# A nanobody against a PTS EIIB type-3 domain-containing protein

The starting design was a 126-residue nanobody (VHH) modelled against a PTS EIIB type-3 domain-containing protein from the Terrabacteria group. The structures and the changes in binding described here were all predicted by computer, and none was measured in the lab.

Target sequence, possibly one domain of the protein: MKKILIVCSGGMSSAIVEKALKTEADKKGVELEASAVGSPQAQDAIENNDWDMILVAPQVRNRFDTFKGYADKKGITIENIPPRDYSPLGGPHLLKLIEES

Starting nanobody: QVQLVETGGGLVQPGGSLRLSCTASGFTSSIFYMRWVRQAPGKGLEWLSGILIESGETTYADSVKGRFTISRDNAKNTLYLQMNSLQPDDTAVYFCAARARYYDPGYGSYRLYDYWGQGTQVTVSS

Structure prediction before any mutation:
């Protein structure tokens, strides 16, 4: 079971991306859990939990290096979500990104 | 591959101390991060503390800061958790876990691997 944190700006787009990722994981028989937090909650979520990977939404990529600073201290892999993958159709590419990290 | 074995659990009175050990064996050269995680009865996994192998930098959950100390003896490939001022709420199975990156020729890249010990029971009770 992989635990994935998505750091986003909030709103319905994160729920759509979470659903797309979960749908593709189920299709391939991959066990994962995805959670999303807004940028203001990212520090606490990263620092106090044991994530396998962090995915950063395009809308908050300007803070990527800040989030990476938190993640690196705990050995957590962190990647930007390409804008084209932050959509209902992005599940397959996001899952590939997770599997290859 | 890597094997992790935890020892040092047991029964202790409230206010007491225990030191847990976790010995890594096998192909350990690519381990870059180790941590302690616990699971209390009926609860999920709670991360407690971690250490980056190269820098030695340590991190702690707010719930254990000041009471628990993580350390590592690189020569013995052994991770420690010194637990002081133990209370009944600290009763749990304690796990050691390690992250490594190994080159995977089939993928043409480095891949992350996560290894877990089998856990050691800590019980804090009168």
């Amino acid at each position: 079971m992989k635990k994935i944190l998505i750091v986003c700006s909030g709103g319905m787009s994160s729920a759509i991306v979470e659903k797309a990722l979960k749908t593709e994981a189920d299709k391939k028989g991959v066990e994962l859990e995805a959670s999303a937090v807004g940028s203001p909650q990212a520090q606490d979520a990263i620092e106090n939990n044991d994530w396998d990977m962090i995915l950063v939404a395009p809308q908050v990529r300007n803070r990527f290096d800040t989030f990476k600073g938190y993640a690196d201290k705990k050995g957590i892999t962190i990647e930007n979500i390409p804008p084209r993958d932050y959509s209902p159709l992005g599940g397959p590419h996001l899952l590939k990104l997770i599997e290859e990290s | 591959q890597v094997q992790l074995v935890e020892t040092g659990g047991g029964l202790v009175q409230p206010g007491g101390s225990l030191r847990l050990s976790c010995t890594a064996s096998g192909f350990t050269s690519s381990i870059f991060y180790m941590r302690w995680v616990r699971q209390a009865p009926g609860k999920g996994l709670e991360w407690l503390s971690g250490i980056l192998i190269e820098s030695g930098e340590t991190t702690y959950a707010d719930s254990v800061k000041g009471r628990f100390t993580i350390s590592r003896d690189n020569a013995k490939n052994t991770l420690y958790l010194q637990m002081n001022s133990l209370q009944p709420d600290d009763t749990a199975v304690y796990f050691c876990a390690a992250r490594a990156r190994y080159y995977d020729p089939g993928y043409g890249s480095y891949r992350l691997y996560d290894y877990w010990g089998q856990g050691t029971q800590v019980t804090v009770s009168s």

Residues are numbered sequentially along each chain, not by an antibody scheme.

The nanobody sat across two target loops and the helix ends beside them. At the acidic loop, binder R35 formed a salt bridge with target D50, while binder R99 paired with both D50 and D52. At the other loop, binder F32, Y33, L52, E57 and T59 gathered around target K73, K74 and G75. Framework residue W47 spanned the two regions, and Y107 of CDR3 rested against target E100.

## CDR1 and CDR2 beside target K73 to G75

Step 1 tested Y33->F against the starting design, and predicted binding was weaker. In CDR1, Y33 had lain against target K74 and G75, whereas the variant could not be placed on the target with confidence. Phenylalanine keeps the ring and lacks only the hydroxyl, which suggests that this polar tip mattered, although no hydrogen bond was identified for it.

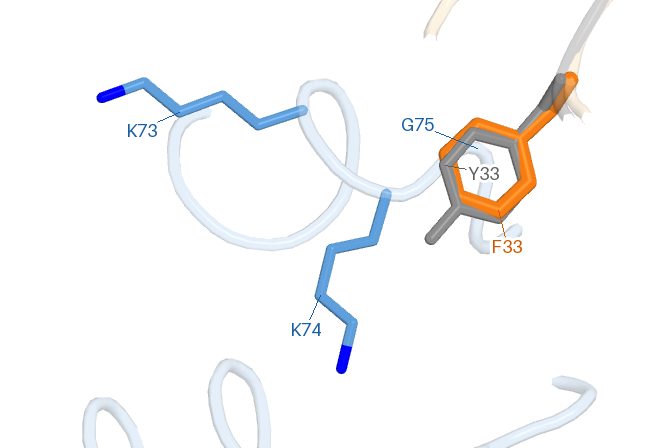
Y33->F beside target K73, K74 and G75, with the old side chain in gray, the new one in orange and target residues in blue. Dashes in these pictures mark polar contacts in a single prediction; the text follows the consensus of the predictions, so the two can differ.

In step 2, L52->Q appeared to leave the modelled nanobody worse at binding. L52 of CDR2 had leaned on target K73, and with glutamine no reliable binding arrangement emerged. Lysine has a long hydrocarbon stem beneath its charge, and leucine probably suited that surface better than a polar amide did.

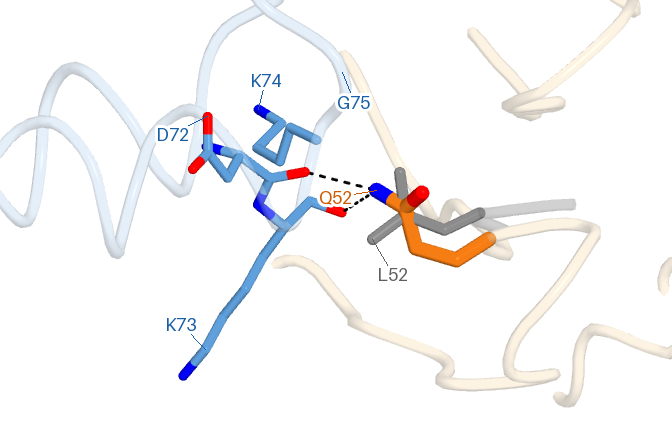
L52->Q with target D72, K73, K74 and G75.

Under L52->R, in step 3, the interface was predicted to weaken. The leucine contact with target K73 gave way to an uncertain placement of the whole binder. Arginine would bring a long, positive side chain next to a lysine, so either charge or size could have been responsible. The starting design remained the running best.

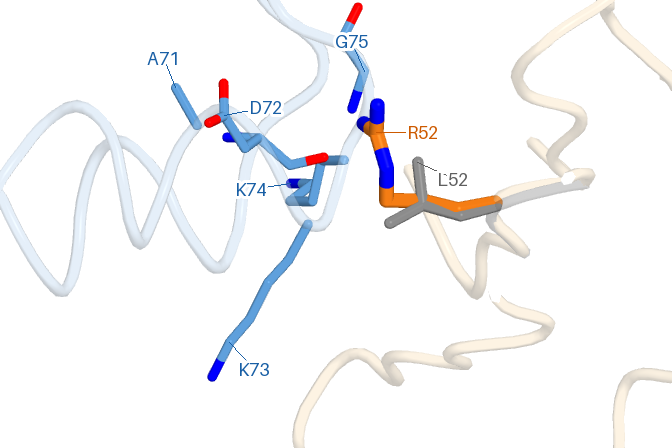
L52->R laid onto the earlier design's pose, with target residues A71 to G75.

## CDR3 and the lysine patch

Step 4 compared Y102->R with the running best, and predicted binding was stronger. Neither tyrosine nor arginine held a steady contact with the target from this CDR3 position, so the contacts did not explain the gain. Added positive charge may have complemented the many acidic residues at the site, or the loop's shape may have shifted. The mutation was carried forward.

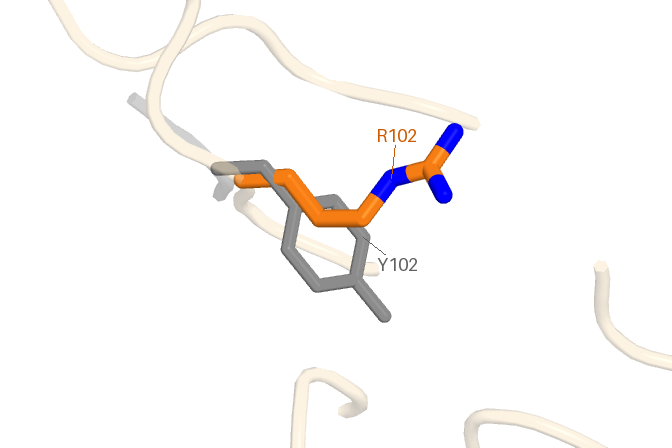
Y102->R, with no target residue close enough to be drawn.

In the model, Y33->W at step 5 left the nanobody far worse at binding. Tyrosine had fitted against target K74 and G75, but the tryptophan variant found no convincing position. Glycine has no side chain, so a ring can come close to its backbone, and the larger double ring may not have fitted there.

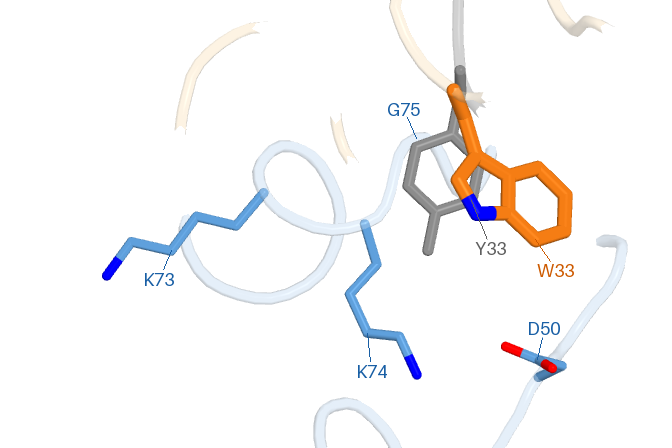
Y33->W with target D50, K73, K74 and G75.

With T59->V, in step 6, the computed interface became much weaker. T59 of CDR2 had touched target K73 and K74, and the variant's docking was too uncertain to interpret. Valine is nearly the same size and shape as threonine, with a methyl in place of the hydroxyl. Such a matched pair points to polarity as the missing property.

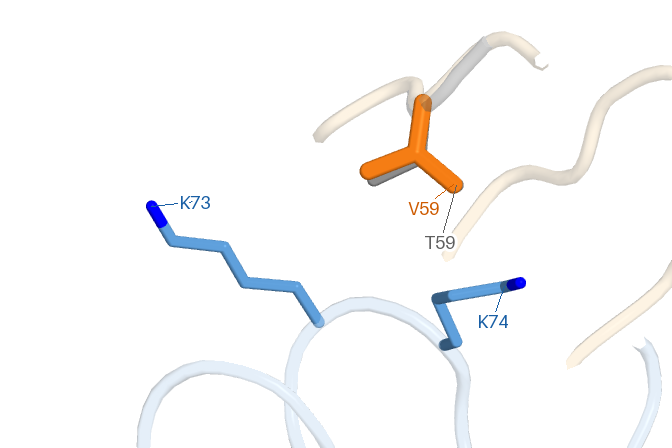
T59->V with target K73 and K74.

Step 7 set L112->V against the running best and gave stronger predicted binding. This CDR3 residue only grazed target T77 and S101, both before and after the mutation, so the contacts offered no clear reason. A shorter, beta-branched side chain might have helped the loop settle. The running best now carried R102 and V112.

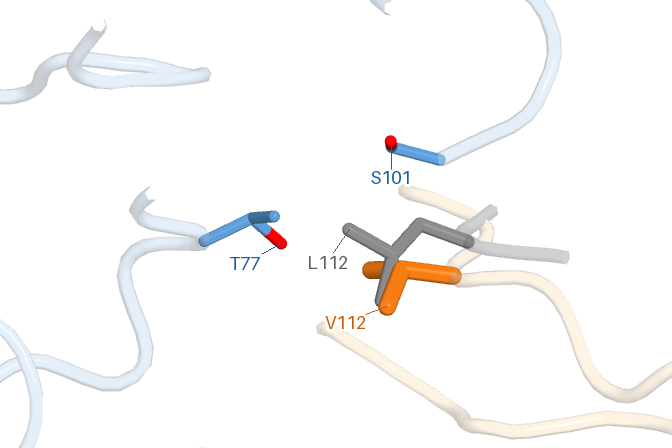
L112->V with target T77 and S101.

In step 8, L52->M appeared to make the modelled nanobody a poorer binder. Methionine lay against target K73 just as leucine had, so the loss could not be traced to a missing partner. Both side chains are hydrophobic, and leucine's branched, less flexible shape may have made the better fit.

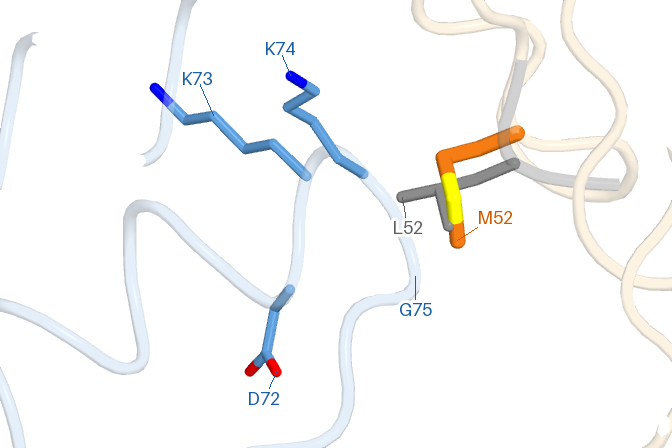
L52->M with target D72, K73, K74 and G75.

Under Y107->H, in step 9, the predicted interface grew weaker. Y107 in CDR3 had rested on target E100, while histidine kept no consistent contact with the target. The smaller ring probably lacked the reach or surface area to cover the glutamate side chain.

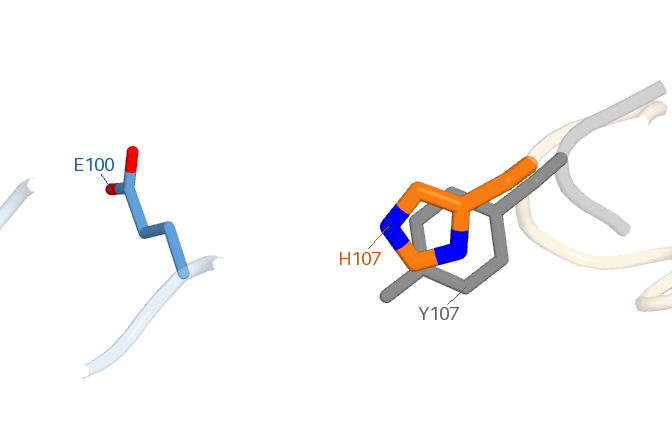
Y107->H with target E100, the old binder laid onto the new pose.

Step 10 compared Y33->L with the running best, and predicted binding was far weaker. The CDR1 ring that had covered target K74 and G75 was gone, and no dependable complex was obtained. Leucine is hydrophobic but neither flat nor polar at its tip, so hydrophobicity alone seemed insufficient here.

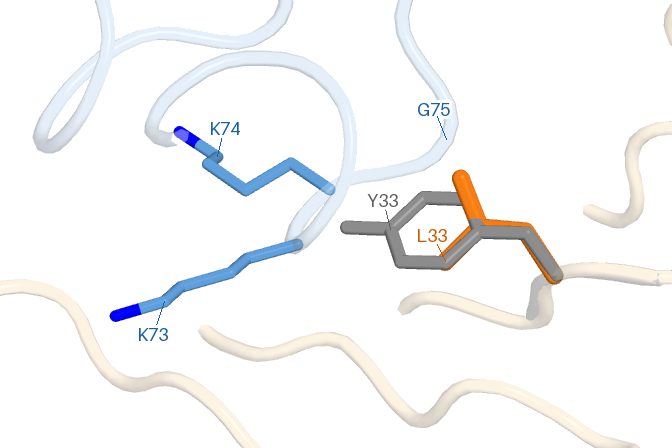
Y33->L laid onto the earlier design's pose, with target K73, K74 and G75.

Step 11 repeated Y33->W, now with V112 present, and the model again showed a far poorer binder. As before, tyrosine's contacts with target K74 and G75 gave way to an unresolved placement. The change in CDR3 had apparently done nothing to accommodate tryptophan in CDR1.

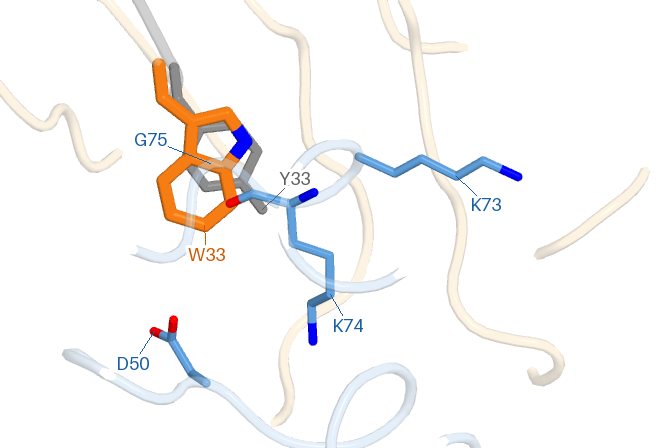
Y33->W beside target D50, K73, K74 and G75.

## The target's C-terminal end and the CDR2 edge

Under R111->D, in step 12, the interface was predicted to become much weaker. In the running best, R111 of CDR3 had formed a hydrogen bond to the backbone of target E99. The variant could not be positioned reliably. Aspartate is short and cannot donate a hydrogen bond as arginine does, and its negative charge would probably be unwelcome near target E99 and E100.

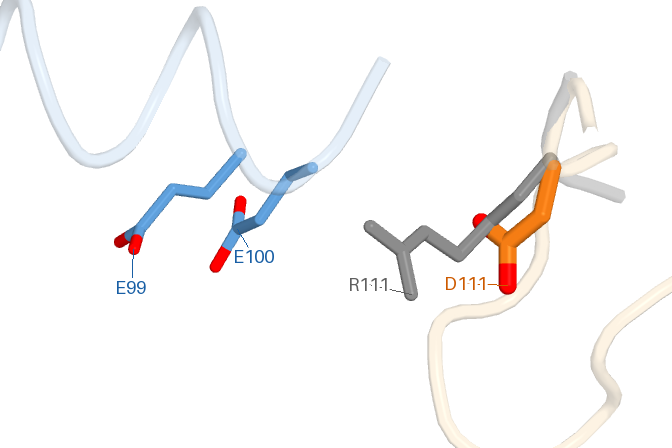
R111->D laid onto the earlier design's pose, with target E99 and E100.

Step 13 tested T59->D against the running best, with far weaker computed binding. At this stage T59 had been touching target K74, and the aspartate variant had no trustworthy docked structure. An acid beside a lysine might look like a ready salt bridge, but burying a charge means stripping away its water. Together with the valine result, this suggested that the position preferred a small, polar, uncharged residue.

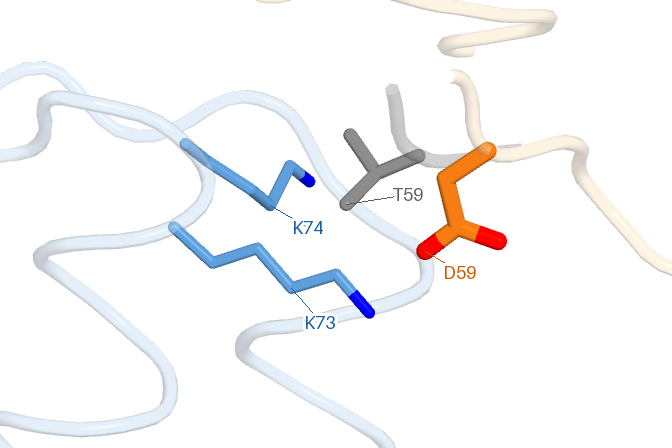
T59->D with target K73 and K74.

In step 14, S109->K appeared to leave the modelled nanobody better at binding. Serine at this CDR3 position had made no lasting contact, while lysine just brushed target E100. A longer, positive side chain near a glutamate could have added some attraction, although no salt bridge was seen. K109 joined R102 and V112 in the running best.

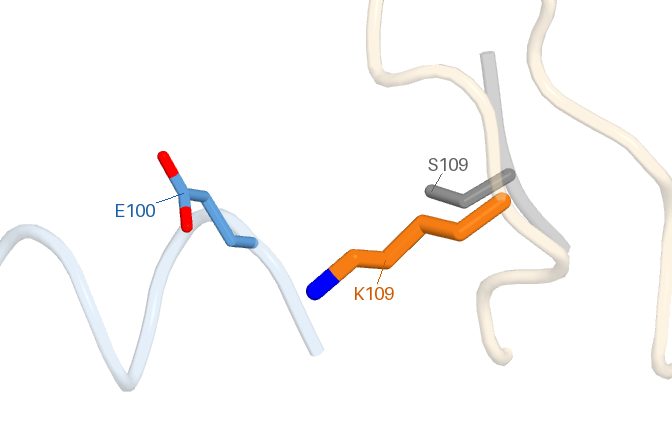
S109->K with target E100.

## Around target D50, K73 and E99

With R35->G, in step 15, the predicted interface became far weaker. R35 of CDR1 had both pressed against target D50 and formed a salt bridge with it, and without that side chain the binder's position was uncertain. Glycine removes charge and bulk together and also loosens the backbone. The lost salt bridge was therefore a likely cause, though perhaps not the only one.

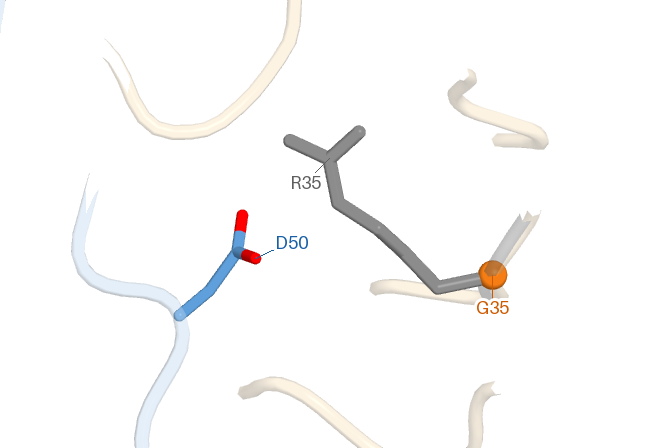
R35->G laid onto the earlier design's pose, with target D50.

Step 16 set L52->P against the running best, and predicted binding was much weaker. Leucine had still been resting on target K73, whereas the proline variant yielded no credible complex. Proline restricts the backbone and lacks an amide hydrogen, so it may have distorted CDR2 as well as removing that contact.

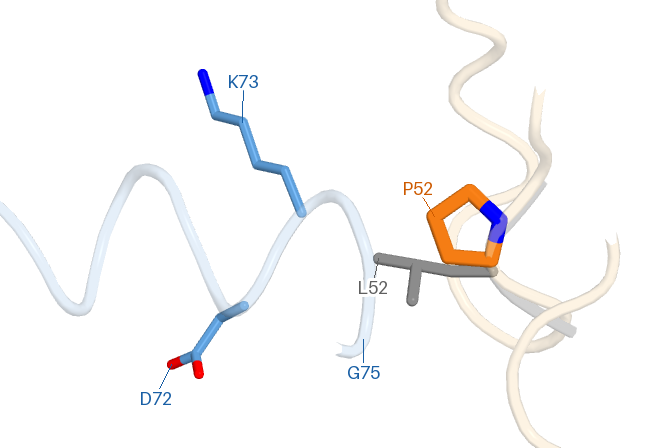
L52->P with target D72, K73 and G75.

In the model, R111->N at step 17 left the nanobody far worse at binding. R111 had kept its hydrogen bond to the backbone of target E99 and also lay along E100 and S101, despite the nearby positive charge of target K2. With asparagine, no clear binding mode remained. Since a neutral replacement had now fared badly too, repulsion alone could not account for the losses at this position. Arginine's reach, its positive charge or both seemed to matter.

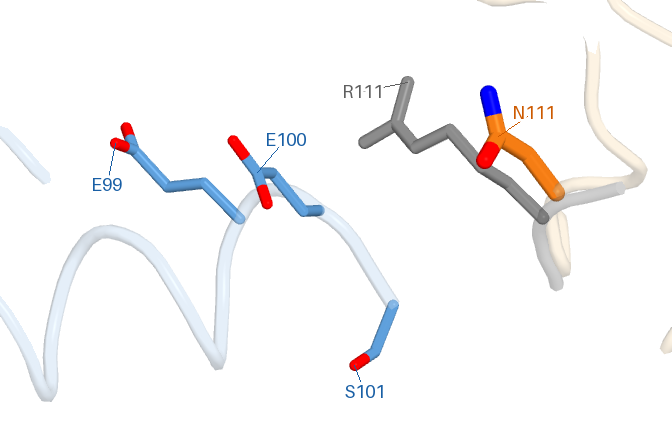
R111->N laid onto the earlier design's pose, with target E99, E100 and S101.

## The whole interface

The best design overall carried Y102->R, L112->V and S109->K, all in CDR3. It was predicted to bind far better than the starting design, and its modelled interface was of moderate confidence.

Final nanobody: QVQLVETGGGLVQPGGSLRLSCTASGFTSSIFYMRWVRQAPGKGLEWLSGILIESGETTYADSVKGRFTISRDNAKNTLYLQMNSLQPDDTAVYFCAARARRYDPGYGKYRVYDYWGQGTQVTVSS

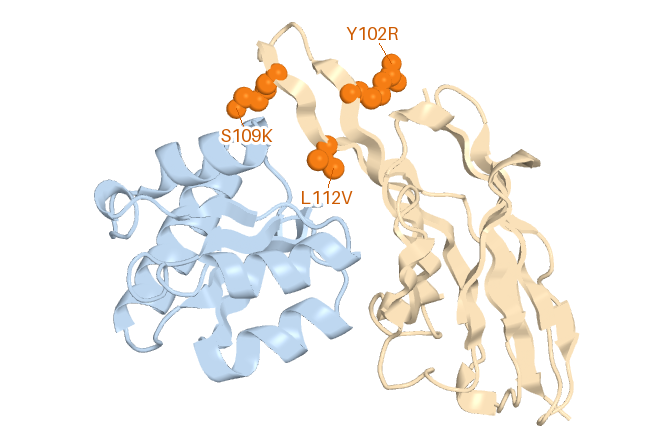
The whole final complex, with the target in pale blue, the binder in pale orange and the side chains that differ from the start as orange spheres.

At the target's acidic loop, the predictions favored keeping binder R35 against D50. Binder R99 also formed salt bridges with target D50 and D52, and binder W47 covered target N48 to D50 and K74. Neither was mutated, so their importance was inferred from contacts alone.

Around target K73 to G75, the predictions favored closely fitting, uncharged side chains at the binder positions tested. Tyrosine was preferred at 33 over phenylalanine, and especially over tryptophan or leucine. Leucine was preferred at 52 over glutamine, arginine, methionine and above all proline. Threonine at 59 did far better than valine or aspartate, even though it was not among the contacts of the final model.

Near target E99 to S101, the predictions favored a long, positive arginine at binder position 111 and a tyrosine at 107. The gains came at CDR3 positions with little or no direct contact, from positive residues at 102 and 109 and a smaller valine at 112. Overall, the predictions favored adding positive charge at the fringe of this interface, while avoiding shorter replacements for the arginines at 35 and 111, acids at 59 and 111, and changes of shape at 33, 52 and 107.